Biochemist: The target is a response regulator transcription factor from Pseudomonadota, possibly just one domain of it: MRVLIVDDHRIVASGCRALFADDPEIDILEAPDAESGEREFSERHPDICVLDINLPTVSGFELARRLLARDASARIIMFSMNDDPVFAARAIEVGA

The starting design is a 91-residue minibinder: MKKLILIFVLLSGANSLPFSAKRKGKGGGKSKLILSIDYESEEELEEAYEETKKEIKKAKASNFSFYMSSKKRDLLVLKYAIKLAKTIIEQ

In silico complex, binder last:
């Protein structure tokens, strides 16, 4: 199972690798920005996409919209330090 | 800290729900799941994970999208979100 992590903080991907070190079924892929994330999604076909909402240049919501436009069955986890209901409503709106 | 962690489980092709509260599970239905996890400790988080996992299996969720929010980027929260997603994929 391949998990693509799109986050500009490298510690997120390295921390997940450490937390899943005992699970050989989990393979962590990382991308530092939305452009890299779109490329990895198209080239590597991850089973799960973890998107940081606060990405450089393009929001994680916009990235989610782009991935779903490429593949409506994309499996997305939106990750945020903000518990504002506006972000929750936004996630519903983009179908993530 | 009693912060709500909001997790959206969006079923592919089922995007008509305007919002979702805690879902009471019953078999046979596909729907959006919005999972809210309020925890103070790792033990509380693990309990919430196990309860959520049971609800996912009972609802027979077939696809998902999660929205997660925390005042602290807690890798444990992310770990359990990935495990929940794996549960959905594997069933």
């Amino acid at each position: 199972m391949r998990v693509l992590i799109v986050d500009d903080h490298r510690i997120v991907a390295s921390g997940c690798r450490a937390l899943f070190a005992d699970d050989p079924e989990i393979d962590i892929l990382e991308a530092p920005d939305a452009e890299s994330g779109e490329r990895e999604f198209s080239e590597r076909h991850p089973d799960i996409c973890v998107l940081d909402i606060n990405l450089p240049t393009v929001s994680g919501f916009e990235l989610a919209r782009r991935l779903l436009a490429r593949d409506a069955s994309a499996r997305i986890i939106m990750f945020s330090m903000n518990d504002d209901p506006v972000f929750a409503a936004r996630a519903i709106e983009v179908g993530a | 800290m009693k912060k709500l962690i909001l997790i959206f489980v969006l079923l592919s092709g089922a995007n008509s729900l305007p919002f979702s509260a805690k879902r009471k599970g019953k078999g046979g239905g596909k729907s959006k799941l919005i999972l809210s996890i309020d925890y103070e400790s790792e033990e509380e988080l693990e309990e919430a994970y196990e309860e959520t996992k049971k609800e996912i299996k009972k609802a027979k969720a077939s696809n998902f999208s999660f929205y997660m929010s925390s005042k602290k980027r807690d890798l444990l929260v992310l770990k359990y979100a990935i495990k929940l997603a794996k549960t959905i994929i594997e069933q």

Where do they meet?

Structural biologist: Structures and binding effects alike are computed here, not measured. The binder's third strand pairs with the target strand running from I76 to S80. Its third helix covers a greasy target patch that includes V12, C16, F20 and V50, while binder R73 forms salt bridges with target D7 and D52. Each trial changes the best binder so far, which we call the parent.

Biochemist: The first trial is A81M, in that helix, where alanine rests on target I77. Keep or toss, binding-wise?

Structural biologist: Either. Predicted binding is unaffected, so the parent stays. Methionine only grazes I77, so its extra length seems to add little.

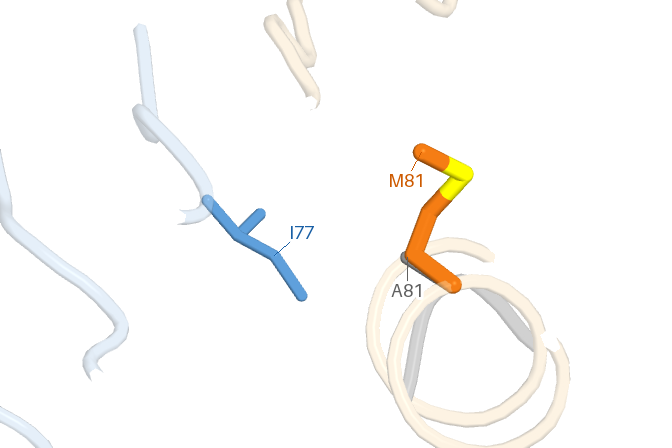
A81M beside target I77, with the old side chain gray, the new one orange and target residues blue. Only one of the repeated predictions is pictured each time, with dashes for its possible hydrogen bonds; the text follows the consensus of the predictions, so the two can differ.

Biochemist: Y67, on the pairing strand, touches target I53, M78, S80, F87, A88 and A91 and hydrogen-bonds to the N82 backbone. Suppose Y67V were present. Would this be a poorer binder?

Structural biologist: No, it is predicted to be about as good, and the parent stands. Valine retains only A88 and A91, while binder K32 picks up target I92. A small hydrophobic residue apparently suffices in this parent.

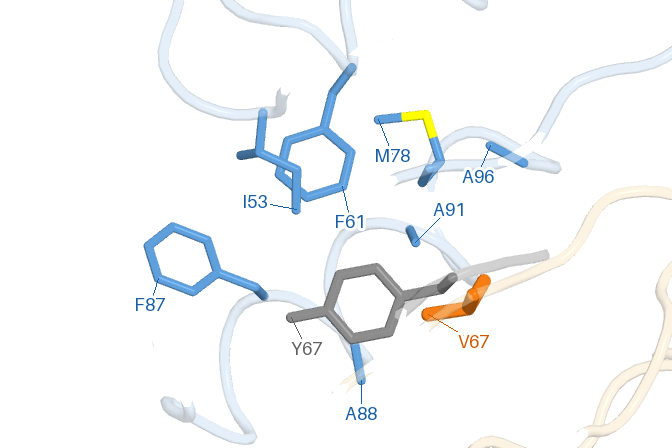
Y67V with target I53, M78, F87, A88 and A91.

Biochemist: Helix residue K86 lies against target M1, E25 and I26, with salt bridges to D23 and E25. How would you classify K86R?

Structural biologist: Neutral for predicted affinity, so it is not adopted. Arginine holds on to M1 and the D23 bridge only. Preserving the positive charge may be enough at this acidic edge.

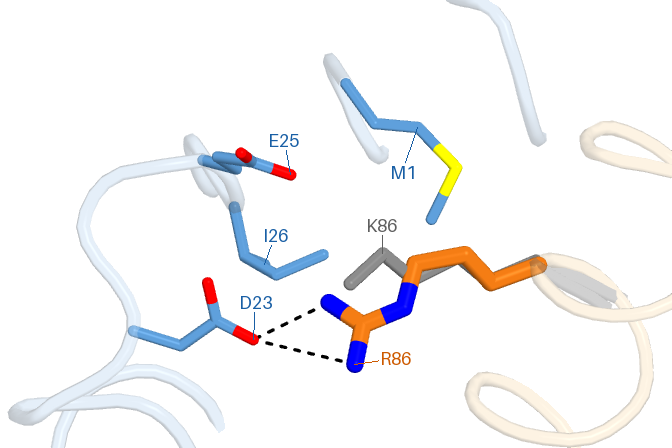
K86R with target M1, D23, E25 and I26.

Biochemist: On the pairing strand, S62 has no steady partner and S65 touches target A96. How would you describe the impact of S62T+S65V?

Structural biologist: Positive, the prediction says, and this becomes the parent. Threonine brushes target R75, and valine sits against target G95. Both are beta-branched residues, which suit strands and may steady this one, but their contributions can't be separated.

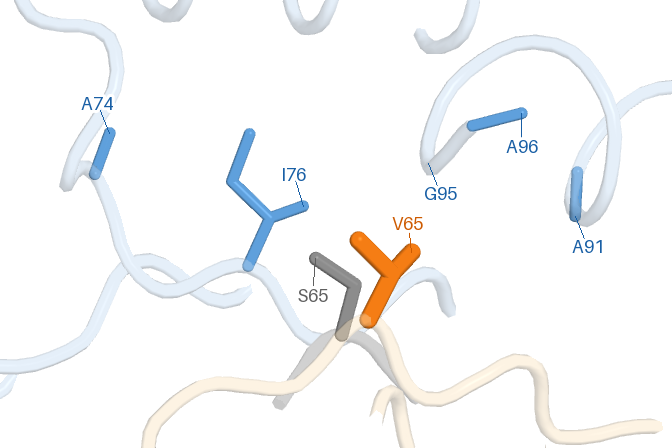
S65V with target I76, A91, G95 and A96.

Biochemist: In this parent, A81 still touches target I77. Would you expect A81M to destabilise the complex now?

Structural biologist: No, modelled stability stays about the same, and we retain alanine. Methionine does settle against I77 this time, but alanine already supplies that contact.

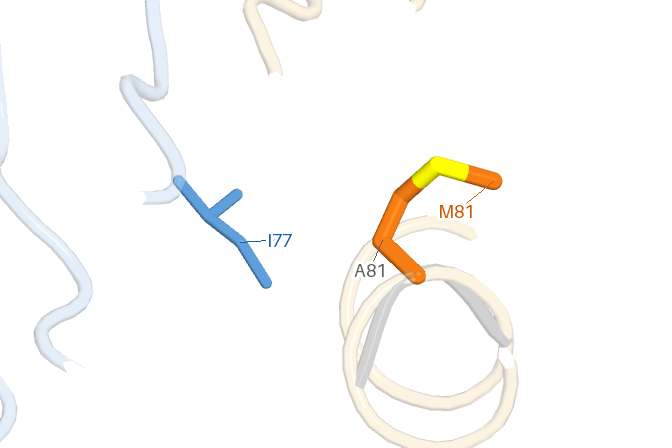
A81M next to target I77.

Biochemist: K32, on the second strand, only skims target I92 and A96. Is the K32Q variant worse at binding than the parent?

Structural biologist: No, they're predicted to be comparable, so the parent stays. Glutamine has no steady partner, suggesting that those glancing contacts matter little.

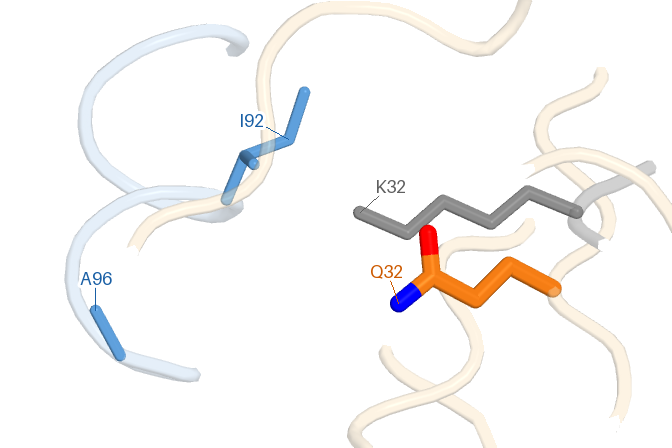
K32Q near target I92 and A96.

Biochemist: F66, on the pairing strand, makes backbone hydrogen bonds with target I76 and M78 and leans on I77. F66L: keep or toss?

Structural biologist: Either. Computed binding is much the same, and we don't carry it forward. Leucine preserves all those contacts, so the aromatic ring looks dispensable.

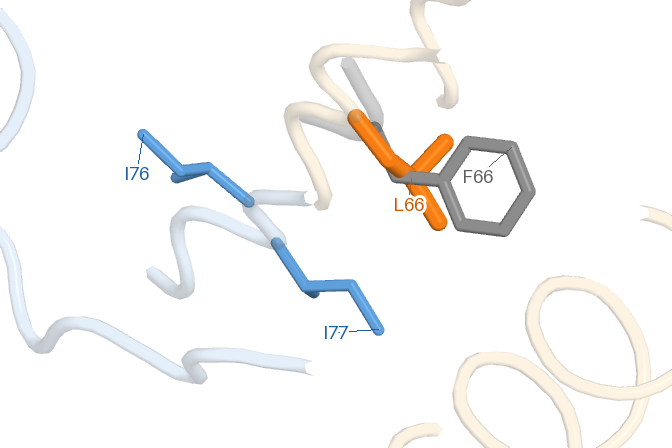
F66L with target I76 and I77.

Biochemist: Suppose F66I replaced that same ring against target I77. Would binding be poorer?

Structural biologist: No, about as good in the prediction, leaving the parent in place. Isoleucine also maintains the strand pairing and the I77 contact, although binder V65 loses touch with target G95.

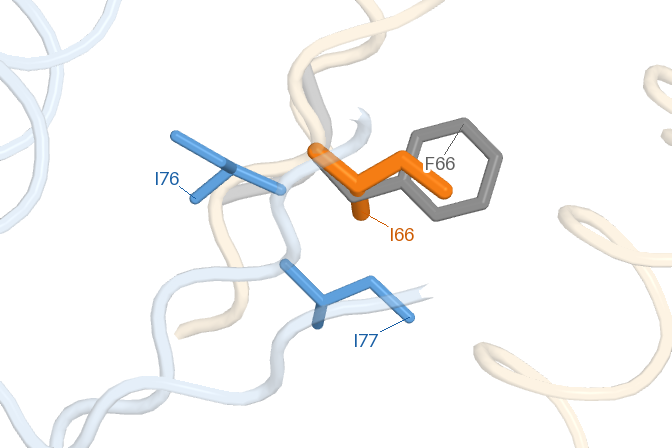
F66I with target I76 and I77.

Biochemist: S70 ends that strand, pairing with the backbone of target S80. Is S70G affinity-enhancing, affinity-reducing or neutral?

Structural biologist: Neutral, as modelled, so serine stays. Glycine makes the same backbone hydrogen bond, which needs no side chain.

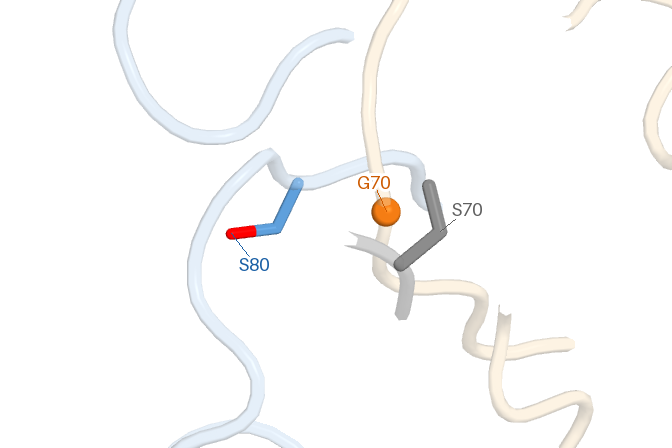
S70G beside target S80.

Biochemist: Back on the helix, L78 touches target C16 and V50. What is the impact of L78Y on binding?

Structural biologist: Positive, by prediction, and it gives us a new parent. Tyrosine adds target V12 and F79 to those partners, so the larger ring probably fills the hydrophobic patch better. Elsewhere, some contacts go, but binder V9 reaches target G95, and binder K30 and N63 hydrogen-bond to the target backbone at A96 and S73, respectively.

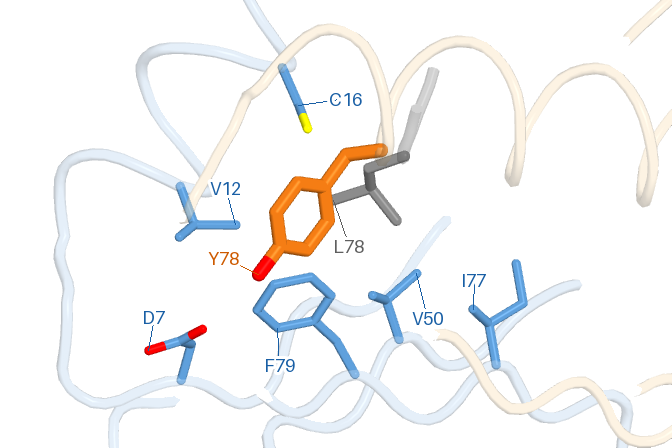
L78Y with target D7, V12, C16, V50 and F79.

Biochemist: F64, on the pairing strand, lies against target R75 and I76. Would you expect F64Y to destabilise the complex?

Structural biologist: Yes, the predicted destabilisation is large, so we drop it. Tyrosine still touches R75 and makes a backbone hydrogen bond with I76, but binder I7 and V9 lose their hold on target A88, I92 and G95. Perhaps the hydroxyl is poorly accommodated and shifts the binder's sheet.

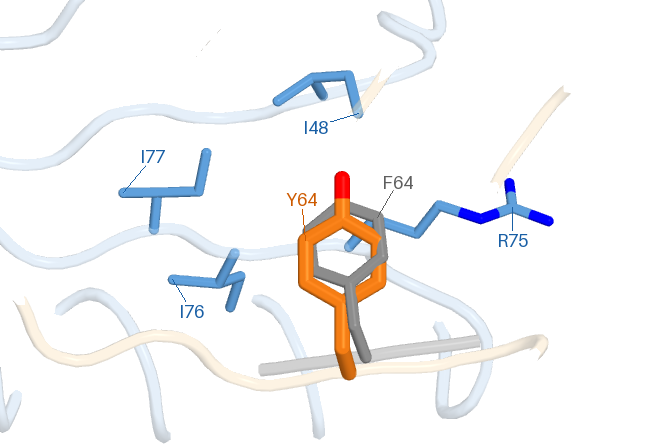
F64Y with target I48, R75, I76 and I77.

Biochemist: Its neighbour N63 hydrogen-bonds to the backbone of target S73. Is N63I worse at binding than the parent?

Structural biologist: Yes, it is predicted to be worse, and asparagine stays. Isoleucine finds no steady partner. Its side chain cannot hydrogen-bond, which plausibly explains the loss.

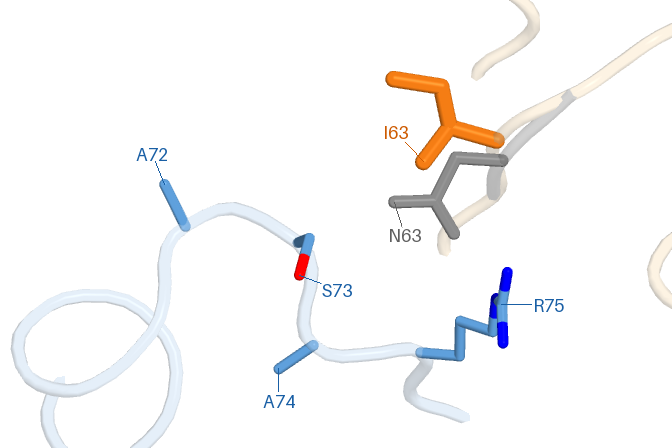
N63I near target A72, S73, A74 and R75.

Biochemist: Y78 now covers target V12, C16, V50 and F79. Y78M: keep or toss?

Structural biologist: Toss; predicted binding worsens. Methionine reaches the same four residues, yet the contacts that binder V9, K30 and N63 gained with tyrosine disappear. The rigid ring may seat the whole binder in a way that neither leucine nor methionine does.

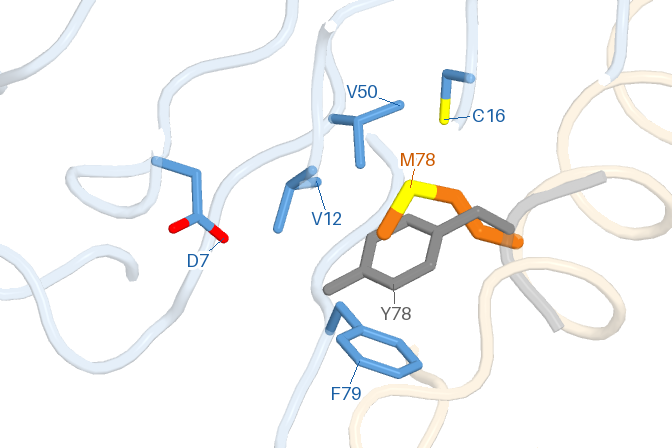
Y78M with target V12, C16, V50 and F79.

Biochemist: K32 now rests on target I92. Y67 touches target F61, M78, S80, F87, A88 and A91 and bonds to the N82 backbone. Suppose K32Q+Y67Q were present. Would this be a poorer binder?

Structural biologist: Yes, far poorer in the prediction, so neither is kept. Binder Q32 just grazes target I92, and Q67 merely brushes target M78 and V86. I suspect the loss of packing at position 67, since K32Q was neutral in an earlier parent, but this trial can't apportion the effect.

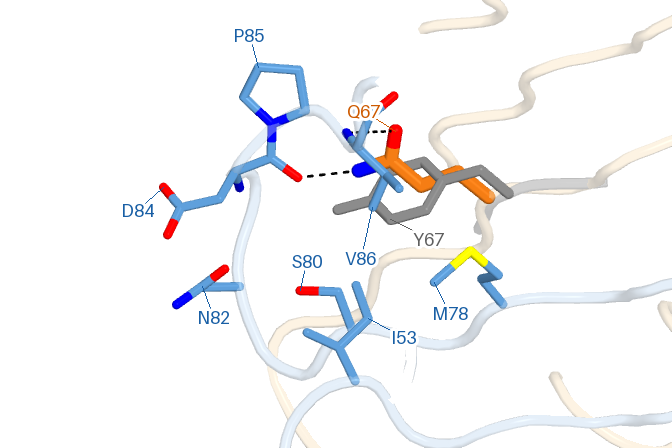
Y67Q with target I53, M78, S80, N82 and V86.

Biochemist: I89, near the end of the helix, nestles against target M1, I48 and R75. How would you classify I89Y?

Structural biologist: Strongly affinity-reducing, as computed, and it is discarded. Tyrosine touches target M1 and D47 but gives up I48 and R75, and binder I7 and V9 lose contacts too. The ring is probably too bulky for this niche.

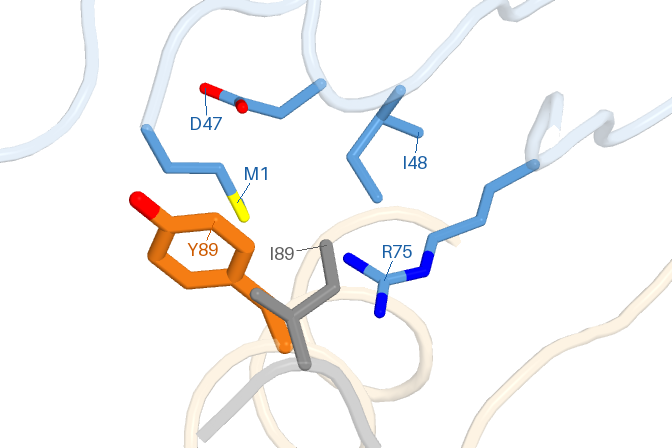
I89Y with target M1, D47, I48 and R75.

Biochemist: Return to F64, lying against target R75 and I76. How would you describe the impact of F64E?

Structural biologist: Very negative, the model predicts, so phenylalanine stays. Glutamate makes a backbone hydrogen bond with I76, but loses the packing and forms no salt bridge with R75. Together with tyrosine, it suggests this spot prefers a wholly nonpolar side chain.

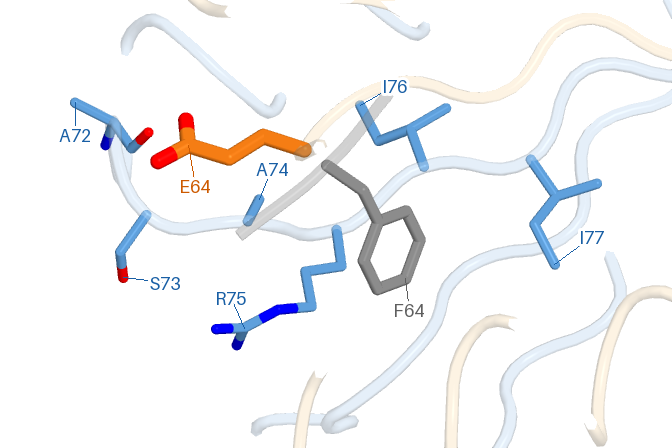
F64E with target S73, R75, I76 and I77.

Biochemist: F66 still pairs with target I76 and M78 and touches I77. Would you expect F66I to destabilise the complex in the parent carrying Y78?

Structural biologist: No, the complex is predicted to be stabilised, and this becomes the parent. Isoleucine has the same partners, so the contacts don't explain the gain. Its preference for strands may help, but the change was neutral before L78Y, so any benefit seems to depend on context.

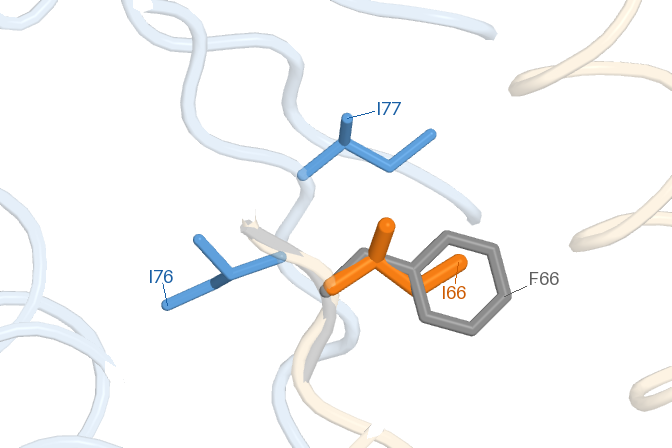
F66I against target I76 and I77.

Biochemist: Y67 still spans target F61, M78, S80, F87, A88 and A91, with its bond to N82. Is Y67Q alone worse at binding than this parent?

Structural biologist: Yes, predicted to be far worse, and tyrosine stays. Glutamine retains only A91, and binder I7 and V9 lose contacts as well. So this change is damaging without K32Q. Since valine was tolerated in the starting design, the likely problem is polarity in a hydrophobic pocket rather than smaller size.

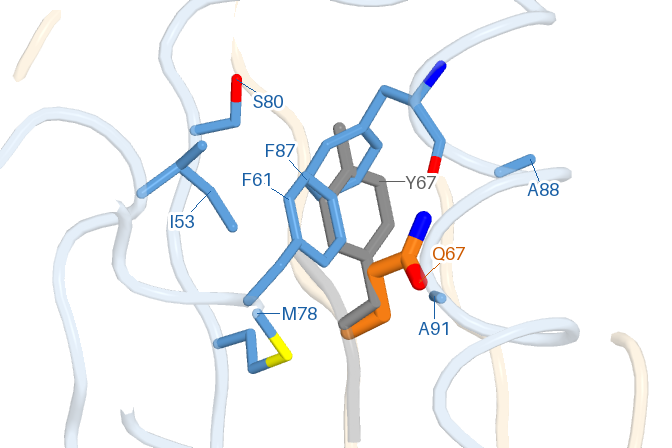
Y67Q with target F61, M78, S80, F87, A88 and A91.

Biochemist: Which design comes out best overall?

Structural biologist: The one carrying S62T+S65V+F66I+L78Y, with a confidently modelled interface and far better predicted binding than the start: MKKLILIFVLLSGANSLPFSAKRKGKGGGKSKLILSIDYESEEELEEAYEETKKEIKKAKATNFVIYMSSKKRDLLVYKYAIKLAKTIIEQ

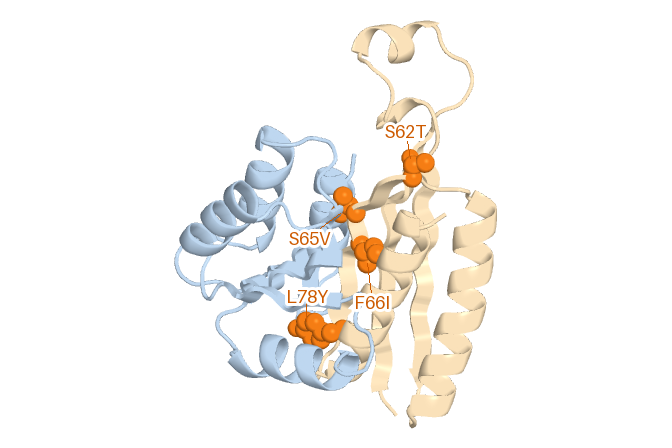
The whole final complex, with the target pale blue, the binder pale orange and side chains that differ from the start as orange spheres.

Biochemist: So what does this target want from a binder?

Structural biologist: The predictions favor a strand paired with target I76, M78 and S80, flanked by well-fitted hydrophobic side chains. On that binder strand, they favor asparagine at 63 for its hydrogen bond, phenylalanine at 64, isoleucine at 66 and a hydrophobic residue such as tyrosine at 67. Threonine at 62 and valine at 65 help when introduced together.

On the binder helix, they favor tyrosine at 78, over target V12, C16, V50 and F79, and a compact isoleucine at 89. Position 86 accepts either lysine or arginine, and extra length at 81 brings nothing. Binder R73 keeps its salt bridges to target D7 and D52, and M68 and I82 keep their hydrophobic contacts, though none of those three is varied.

The changes to avoid, by these predictions, are polar groups at 64, glutamine at 67, a bulky ring at 89, and giving up either the hydrogen bond at 63 or the ring at 78.